Reshaping a minibinder for Protein ApaG

The target, Protein ApaG: MPNQSGASAARGGRLGSGCGGRPRRDHHEPVSIQRIGEDQLFAGTIRPERRQYAFAYTLTIRNTGQVAAQLIARHWIITDSENQVQEVKGLGVVGHQPLLQPGEQFEYTSWAVIATPVGTMRGAYFCVAEDGERFEAPVDEFALHMPRTLH

The starting design, a minibinder of 93 residues: MAKAYYQESPIFPGEEEITFVNLPGDEGRHVTAYVKREPDGSLQLYIEVYTRPPDVSDGREIRFSDLSPEVREAIRRRFEEAGLDVELLRLVD

Co-folded model of the target and the binder:
Amino acid sequence: MPNQSGASAARGGRLGSGCGGRPRRDHHEPVSIQRIGEDQLFAGTIRPERRQYAFAYTLTIRNTGQVAAQLIARHWIITDSENQVQEVKGLGVVGHQPLLQPGEQFEYTSWAVIATPVGTMRGAYFCVAEDGERFEAPVDEFALHMPRTLH
Amino acid sequence: MAKAYYQESPIFPGEEEITFVNLPGDEGRHVTAYVKREPDGSLQLYIEVYTRPPDVSDGREIRFSDLSPEVREAIRRRFEEAGLDVELLRLVD
Repeated sequence: MPNQSGASAARGGRLGSGCGGRPRRDHHEPVSIQRIGEDQLFAGTIRPERRQYAFAYTLTIRNTGQVAAQLIARHWIITDSENQVQEVKGLGVVGHQPLLQPGEQFEYTSWAVIATPVGTMRGAYFCVAEDGERFEAPVDEFALHMPRTLH
Repeated sequence: MAKAYYQESPIFPGEEEITFVNLPGDEGRHVTAYVKREPDGSLQLYIEVYTRPPDVSDGREIRFSDLSPEVREAIRRRFEEAGLDVELLRLVD
């Protein structure tokens, strides 16, 4: 898995509906939320002279556990290719704290600005299960990079 | 040193961002409020907290008192919900 570095996050977007297959095997953990599918990444405003490389990204999360759980907050760690790190914390995602039943999904688009044309994001969602149990749903690192150029 | 900046959302036309930089407290306390109006006129607002100042070079400096009373109250509520001291907003009034 490629590792890349460094960013600051700016802003969330609006979600669309998502579809995803279930994992090949059932989780036997009662509480679990996972990011599924590929991230969708779009270049936003690019101003190299200001060291600004903006990216929009779409994430889908799914309750892969056995009980309902609500996403309460998120924590992003964004690293640019010069190893500068920005952390972003906020309640919900793009203004929502979705309550997900087992198998339900939530898709949203957000926005990040980093100082280099390549970087990475990773983090976690902080969730509460219907019985009050707090848990983290880690988000594996994914790349922020310039889109490929047309022919 | 605390300042507030206004800009239109770079992603969603018609939506707005208000960023507060250098609020005192824990190191790296910077906050962006995202502002949206629903078709029925209702206000949707949420905040994010950053450890490093977000890029505000596209924004214009404003005072908190330049915002409408409805937006100011929504920001205060989100500060309270996030455990942030609402009195910090007086630094950018």

The site on ApaG consists mostly of beta strands. It includes the stretch from Gln84 to Leu91, where polar and nonpolar side chains mix, along with the aromatic Trp111 and the positively charged Arg47, Arg50 and Arg74. All structures and binding outcomes here come from computation rather than measurement. Each variant is compared with the incumbent, the best design so far, and every change is made in the binder.

Q: Arg52Asn alters a loop of the starting design, which has no reliable placement on the target and thus no contacts to go by. Does it tend to improve or spoil predicted binding?

A: It tends to spoil it. The variant cannot be placed reliably either, so the cause is unclear. The starting design stays.

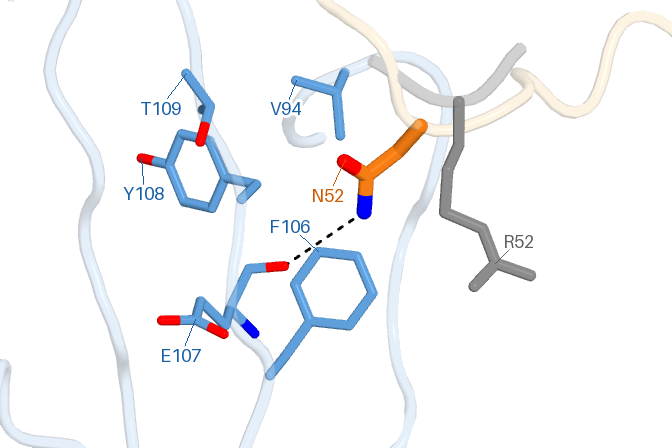
Arg52Asn, with the old binder laid onto the new pose, showing the old side chain in gray, the new one in orange and target residues Val94 and Phe106 to Thr109 in blue. Throughout, dashed lines are the polar contacts of just the one model drawn; the text counts only contacts that most of the models share.

Q: What does Tyr50Gln, at a fourth-strand position with no established target partner, do to predicted affinity?

A: Lowers it. An aromatic ring gives way to a smaller amide, but with the docking still uncertain, no contact explains the loss. Tyr50 stays.

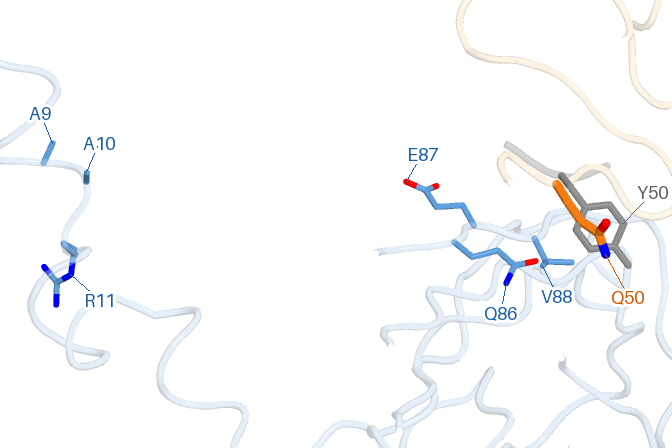
Tyr50Gln with target residues Ala9 to Arg11 and Gln86 to Val88.

Q: Ile47Lys puts a charge on the same strand, replacing a nonpolar residue whose contacts are unknown. Is modelled binding tightened or loosened?

A: Loosened, by the look of it, and the change is dropped. Isoleucine generally suits strands better than lysine, though without a dependable complex that explanation is a guess.

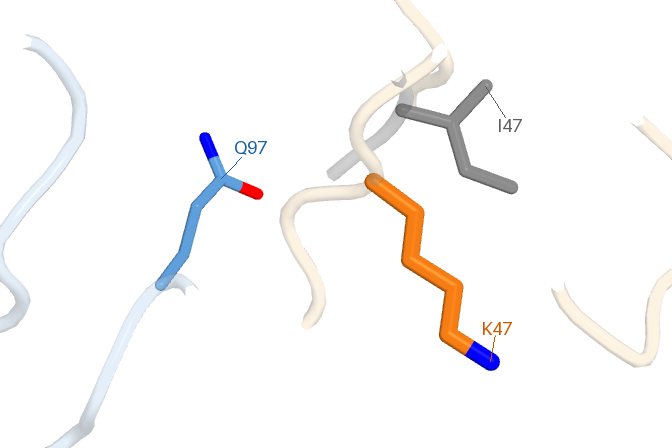
Ile47Lys with target Gln97, the old binder laid onto the new pose.

Q: Pro10Glu replaces a loop proline, also without known contacts. Is this variant predicted to bind more strongly?

A: Yes, far more strongly, and it becomes the incumbent. The binder now has a defined position on the target, yet Glu10 makes no consistent contact there. Removing proline may free the loop, or the acid may suit the site's positive charges; the contacts do not settle it.

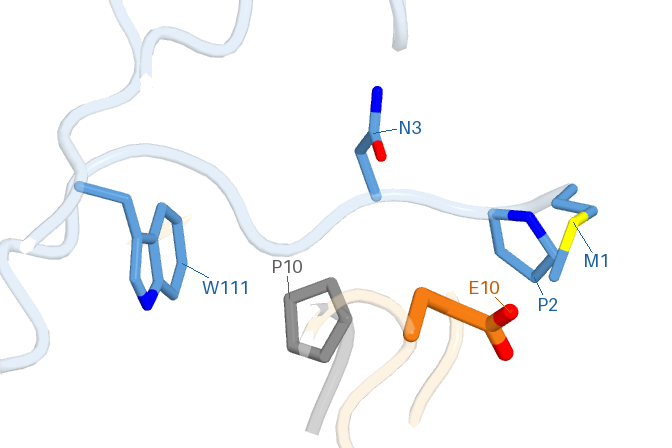
Pro10Glu with target residues Met1 to Asn3 and Trp111.

Q: Binder Glu48, on the fourth strand, lies against target Arg74 and Val88 and forms a salt bridge with that arginine. Ala82, in the binder's first helix, grazes target Leu91. Would Glu48Gln+Ala82Lys make predicted binding worse or better?

A: Far worse, and the binder no longer docks convincingly. Neutral glutamine cannot keep the salt bridge, which is a plausible cause, but the lysine may share the blame. Neither change is kept.

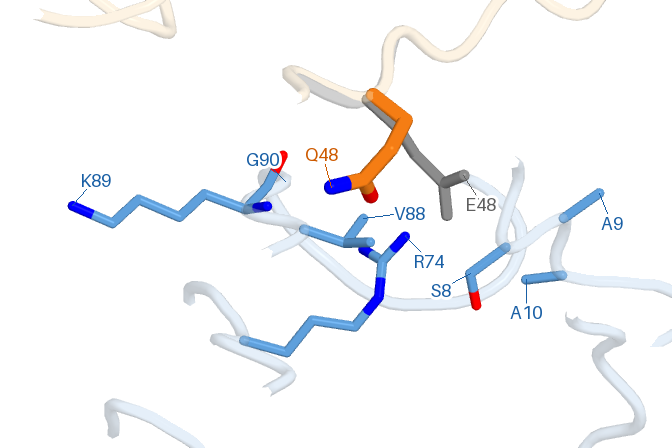
Glu48Gln with target residues including Arg74 and Val88, the variant laid onto the earlier design's pose.

Q: Binder Tyr50 now rests against target Gln86 and Val88. Does Tyr50Ser tend to improve or spoil computed binding?

A: It spoils it badly, leaving the binder's placement uncertain. Serine is probably too short to cover the surface that tyrosine reaches. The incumbent stands.

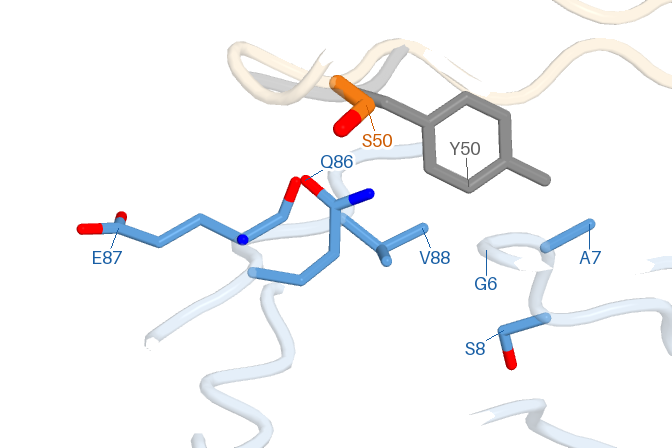
Tyr50Ser with target residues including Gln86 to Val88, the variant laid onto the earlier design's pose.

Q: Glu8, on the binder's first strand, has no lasting contact with the target. What does Glu8Trp do to expected affinity?

A: Lowers it sharply, and no trustworthy docking remains. Direct contacts do not explain this; the lost charge or added bulk may act indirectly. Glu8 stays.

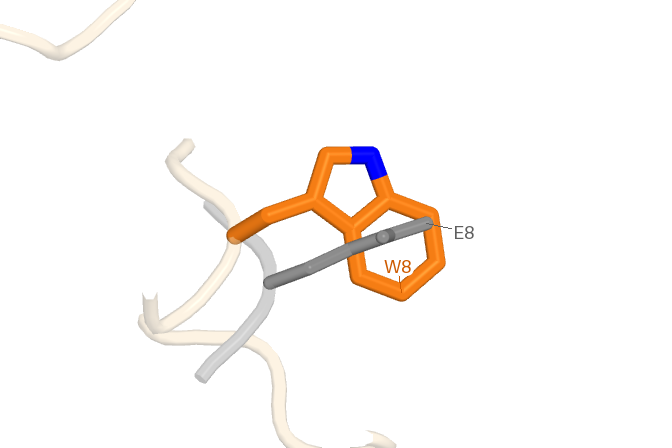
Glu8Trp, with no target residue near enough to be drawn.

Q: Binder loop residue Glu15 also lacks a regular target partner. With Glu15Gln, is predicted binding tightened or loosened?

A: Seemingly neither. The binder shifts and Gln15 brushes target Trp111, apparently too lightly to matter. This charge seems dispensable, but the incumbent is retained.

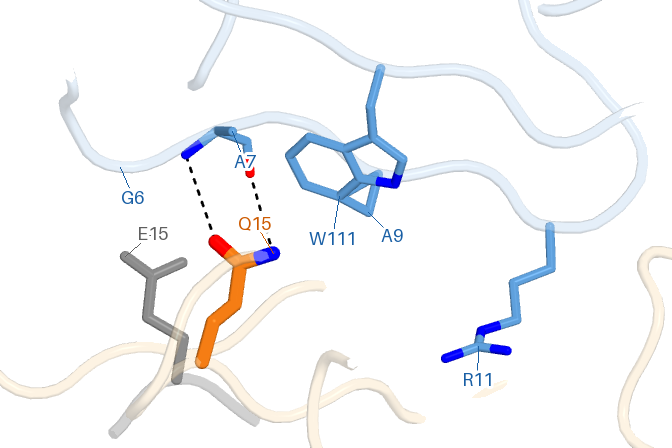
Glu15Gln with target residues Gly6, Ala7, Ala9, Arg11 and Trp111.

Q: Binder loop residue Glu27 forms a salt bridge with target Lys89. Is the Glu27Ile variant predicted to bind more strongly?

A: No, it appears to bind far more weakly, and its position on the target becomes doubtful. Isoleucine cannot pair with the lysine's charge, which suggests that the bridge helps anchor this incumbent. Glu27 stays.

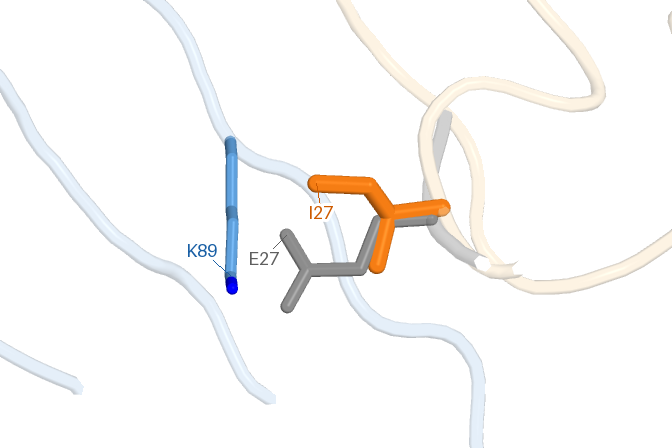
Glu27Ile with target Lys89, the variant laid onto the earlier design's pose.

Q: Next along that loop, Gly28 makes no persistent target contact. Would Gly28Phe make modelled binding worse or better?

A: Better, and this is the new incumbent. Phe28 lies across target Glu87, Val88 and Lys89. The binder moves, and target Gln86 loses its packing with binder Tyr50 and its hydrogen bonds with binder Thr51. The ring probably buries enough surface to repay that cost, since even charged side chains offer nonpolar stems to lean on.

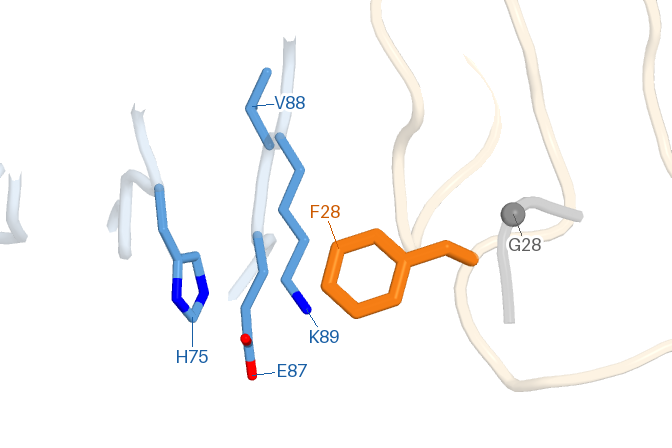
Gly28Phe with target residues His75, Glu87, Val88 and Lys89.

Q: In this arrangement binder Tyr50 sits against target Val88. Does Tyr50His tend to improve or spoil predicted binding?

A: It tends to spoil it, and is not kept. His50 still meets the valine, so the partner alone does not explain the drop. The smaller, more polar ring may cover it less well.

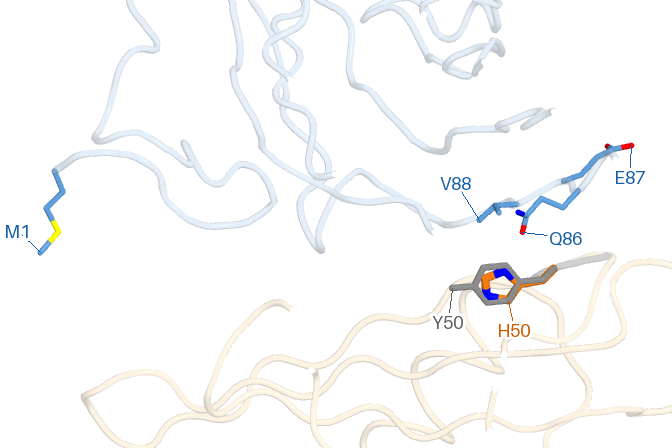
Tyr50His with target residues Met1 and Gln86 to Val88.

Q: What does Tyr50Arg, replacing the same tyrosine beside target Val88, do to computed affinity?

A: Raises it, and the variant takes over. Binder Arg50 keeps the valine contact, while the binder shifts and its Glu48 stops packing against target Arg74. Given the results with glutamine, serine and histidine, reach may matter more here than an aromatic ring, although no new contact accounts for the gain.

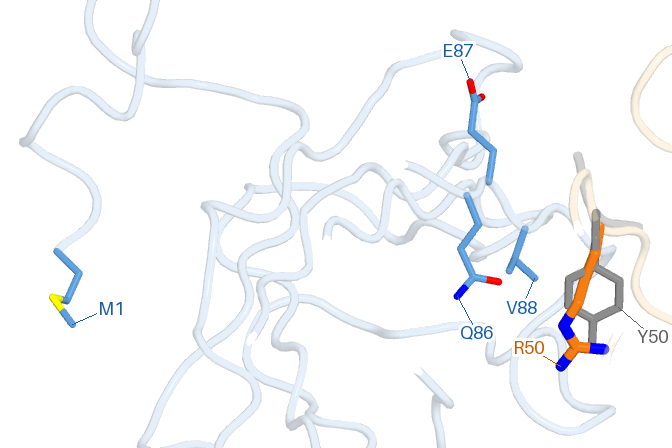
Tyr50Arg with target residues Met1 and Gln86 to Val88.

Q: Glu16, on the binder's second strand, has no stable hold on the target. With Glu16Asp, is expected binding tightened or loosened?

A: Seemingly neither. The docking moves, but the shorter acid likewise finds no steady partner, which probably explains the indifference. Glu16 stays.

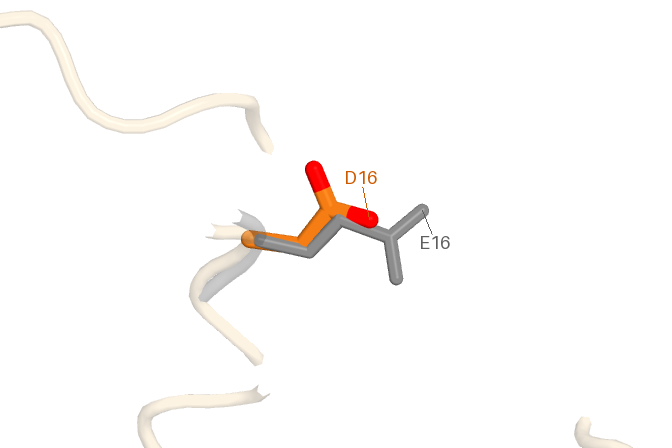
Glu16Asp, the old binder laid onto the new pose, with no target residue near enough to be drawn.

Q: Binder loop residue Ile11 leans on target Trp111. Val49, on the binder's fourth strand, lies against target Lys89, and their backbones share a hydrogen bond. Is the Ile11Lys+Val49Glu variant predicted to bind more strongly?

A: Yes, it appears to, and both changes carry forward. Lys11 stays against target Trp111 and adds a backbone hydrogen bond to it, while Glu49 preserves the valine's contacts. Elsewhere, binder Phe28 regains a lapsed contact with target Val88, and binder Asp55 loses its hydrogen bond and packing with target Gln52. The added bond or an acid near target Lys89 could help, but neither change is tested alone.

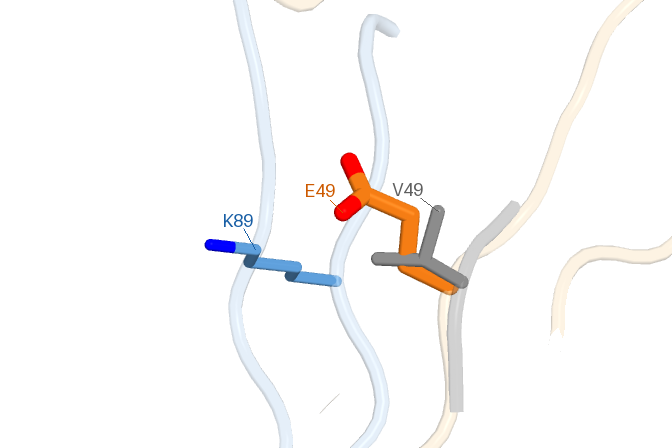
Val49Glu with target Lys89.

Q: Binder Phe28 covers target Glu87, Val88 and Lys89, and binder Glu49 meets that lysine through both packing and a backbone hydrogen bond. Would Phe28Arg+Glu49Asp make predicted binding worse or better?

A: Worse, so the incumbent holds. Arg28 finds no lasting partner, and Asp49 keeps the backbone bond but loses the packing. Less buried surface is the likely reason, though the loss cannot be divided between the changes.

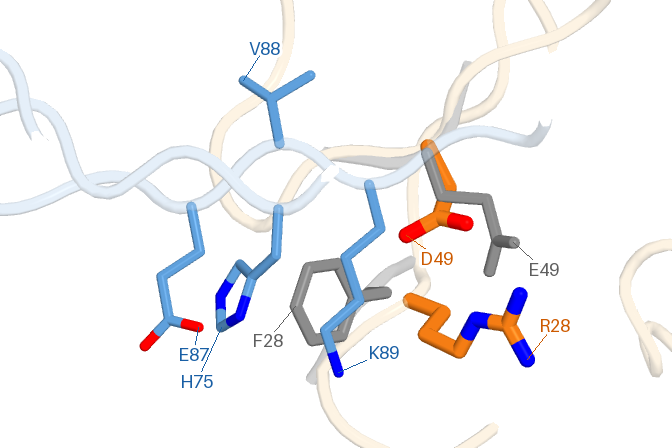
Phe28Arg+Glu49Asp with target residues His75, Glu87, Val88 and Lys89.

The best design overall carries Pro10Glu+Ile11Lys+Gly28Phe+Val49Glu+Tyr50Arg. It is predicted to bind far better than the start, with a confidently modelled interface.

Its sequence: MAKAYYQESEKFPGEEEITFVNLPGDEFRHVTAYVKREPDGSLQLYIEERTRPPDVSDGREIRFSDLSPEVREAIRRRFEEAGLDVELLRLVD

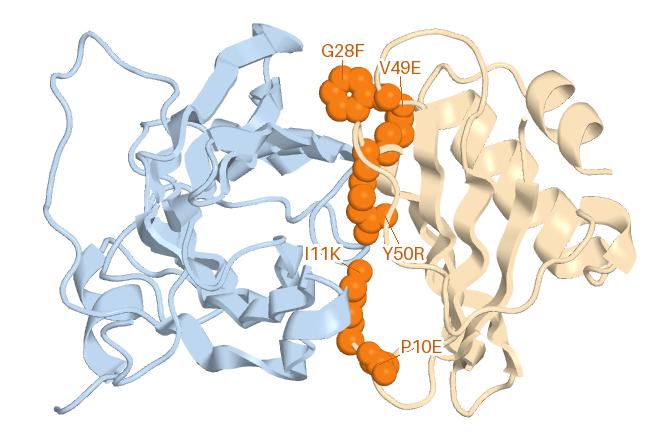
The whole final complex, with the target in pale blue, the binder in pale orange and the side chains that differ from the start as orange spheres.

The predictions favor a binder that pairs with the target's strand, as the backbones of binder Glu49 and Thr51 do with target Lys89 and Glu87. Around that pairing they favor a ring at binder position 28 to cover target Glu87 to Lys89, and a long side chain at 50 against target Val88, arginine being the best tried. Glutamate at 48, bridging to target Arg74, and at 49 also looks useful, though both were only tested alongside other changes.

Further out, binder Lys11 and Phe12 rest on target Trp111, binder Tyr46 on target Val94 and Gly95, and binder Arg52 on target Gln86. Acids meet the site's arginines: binder Glu10 pairs with target Arg47, and binder Asp55 and Asp58 with target Arg50, which also hydrogen-bonds to binder Ser57. Most of these outer contacts are untested individually.

The predictions argue against proline at binder position 10, shorter side chains at 50, and the combination of arginine at 28 with aspartate at 49. They also disfavor trading the acids at 8 and 27 for bulky nonpolar residues, even though neither is a steady contact in the final interface.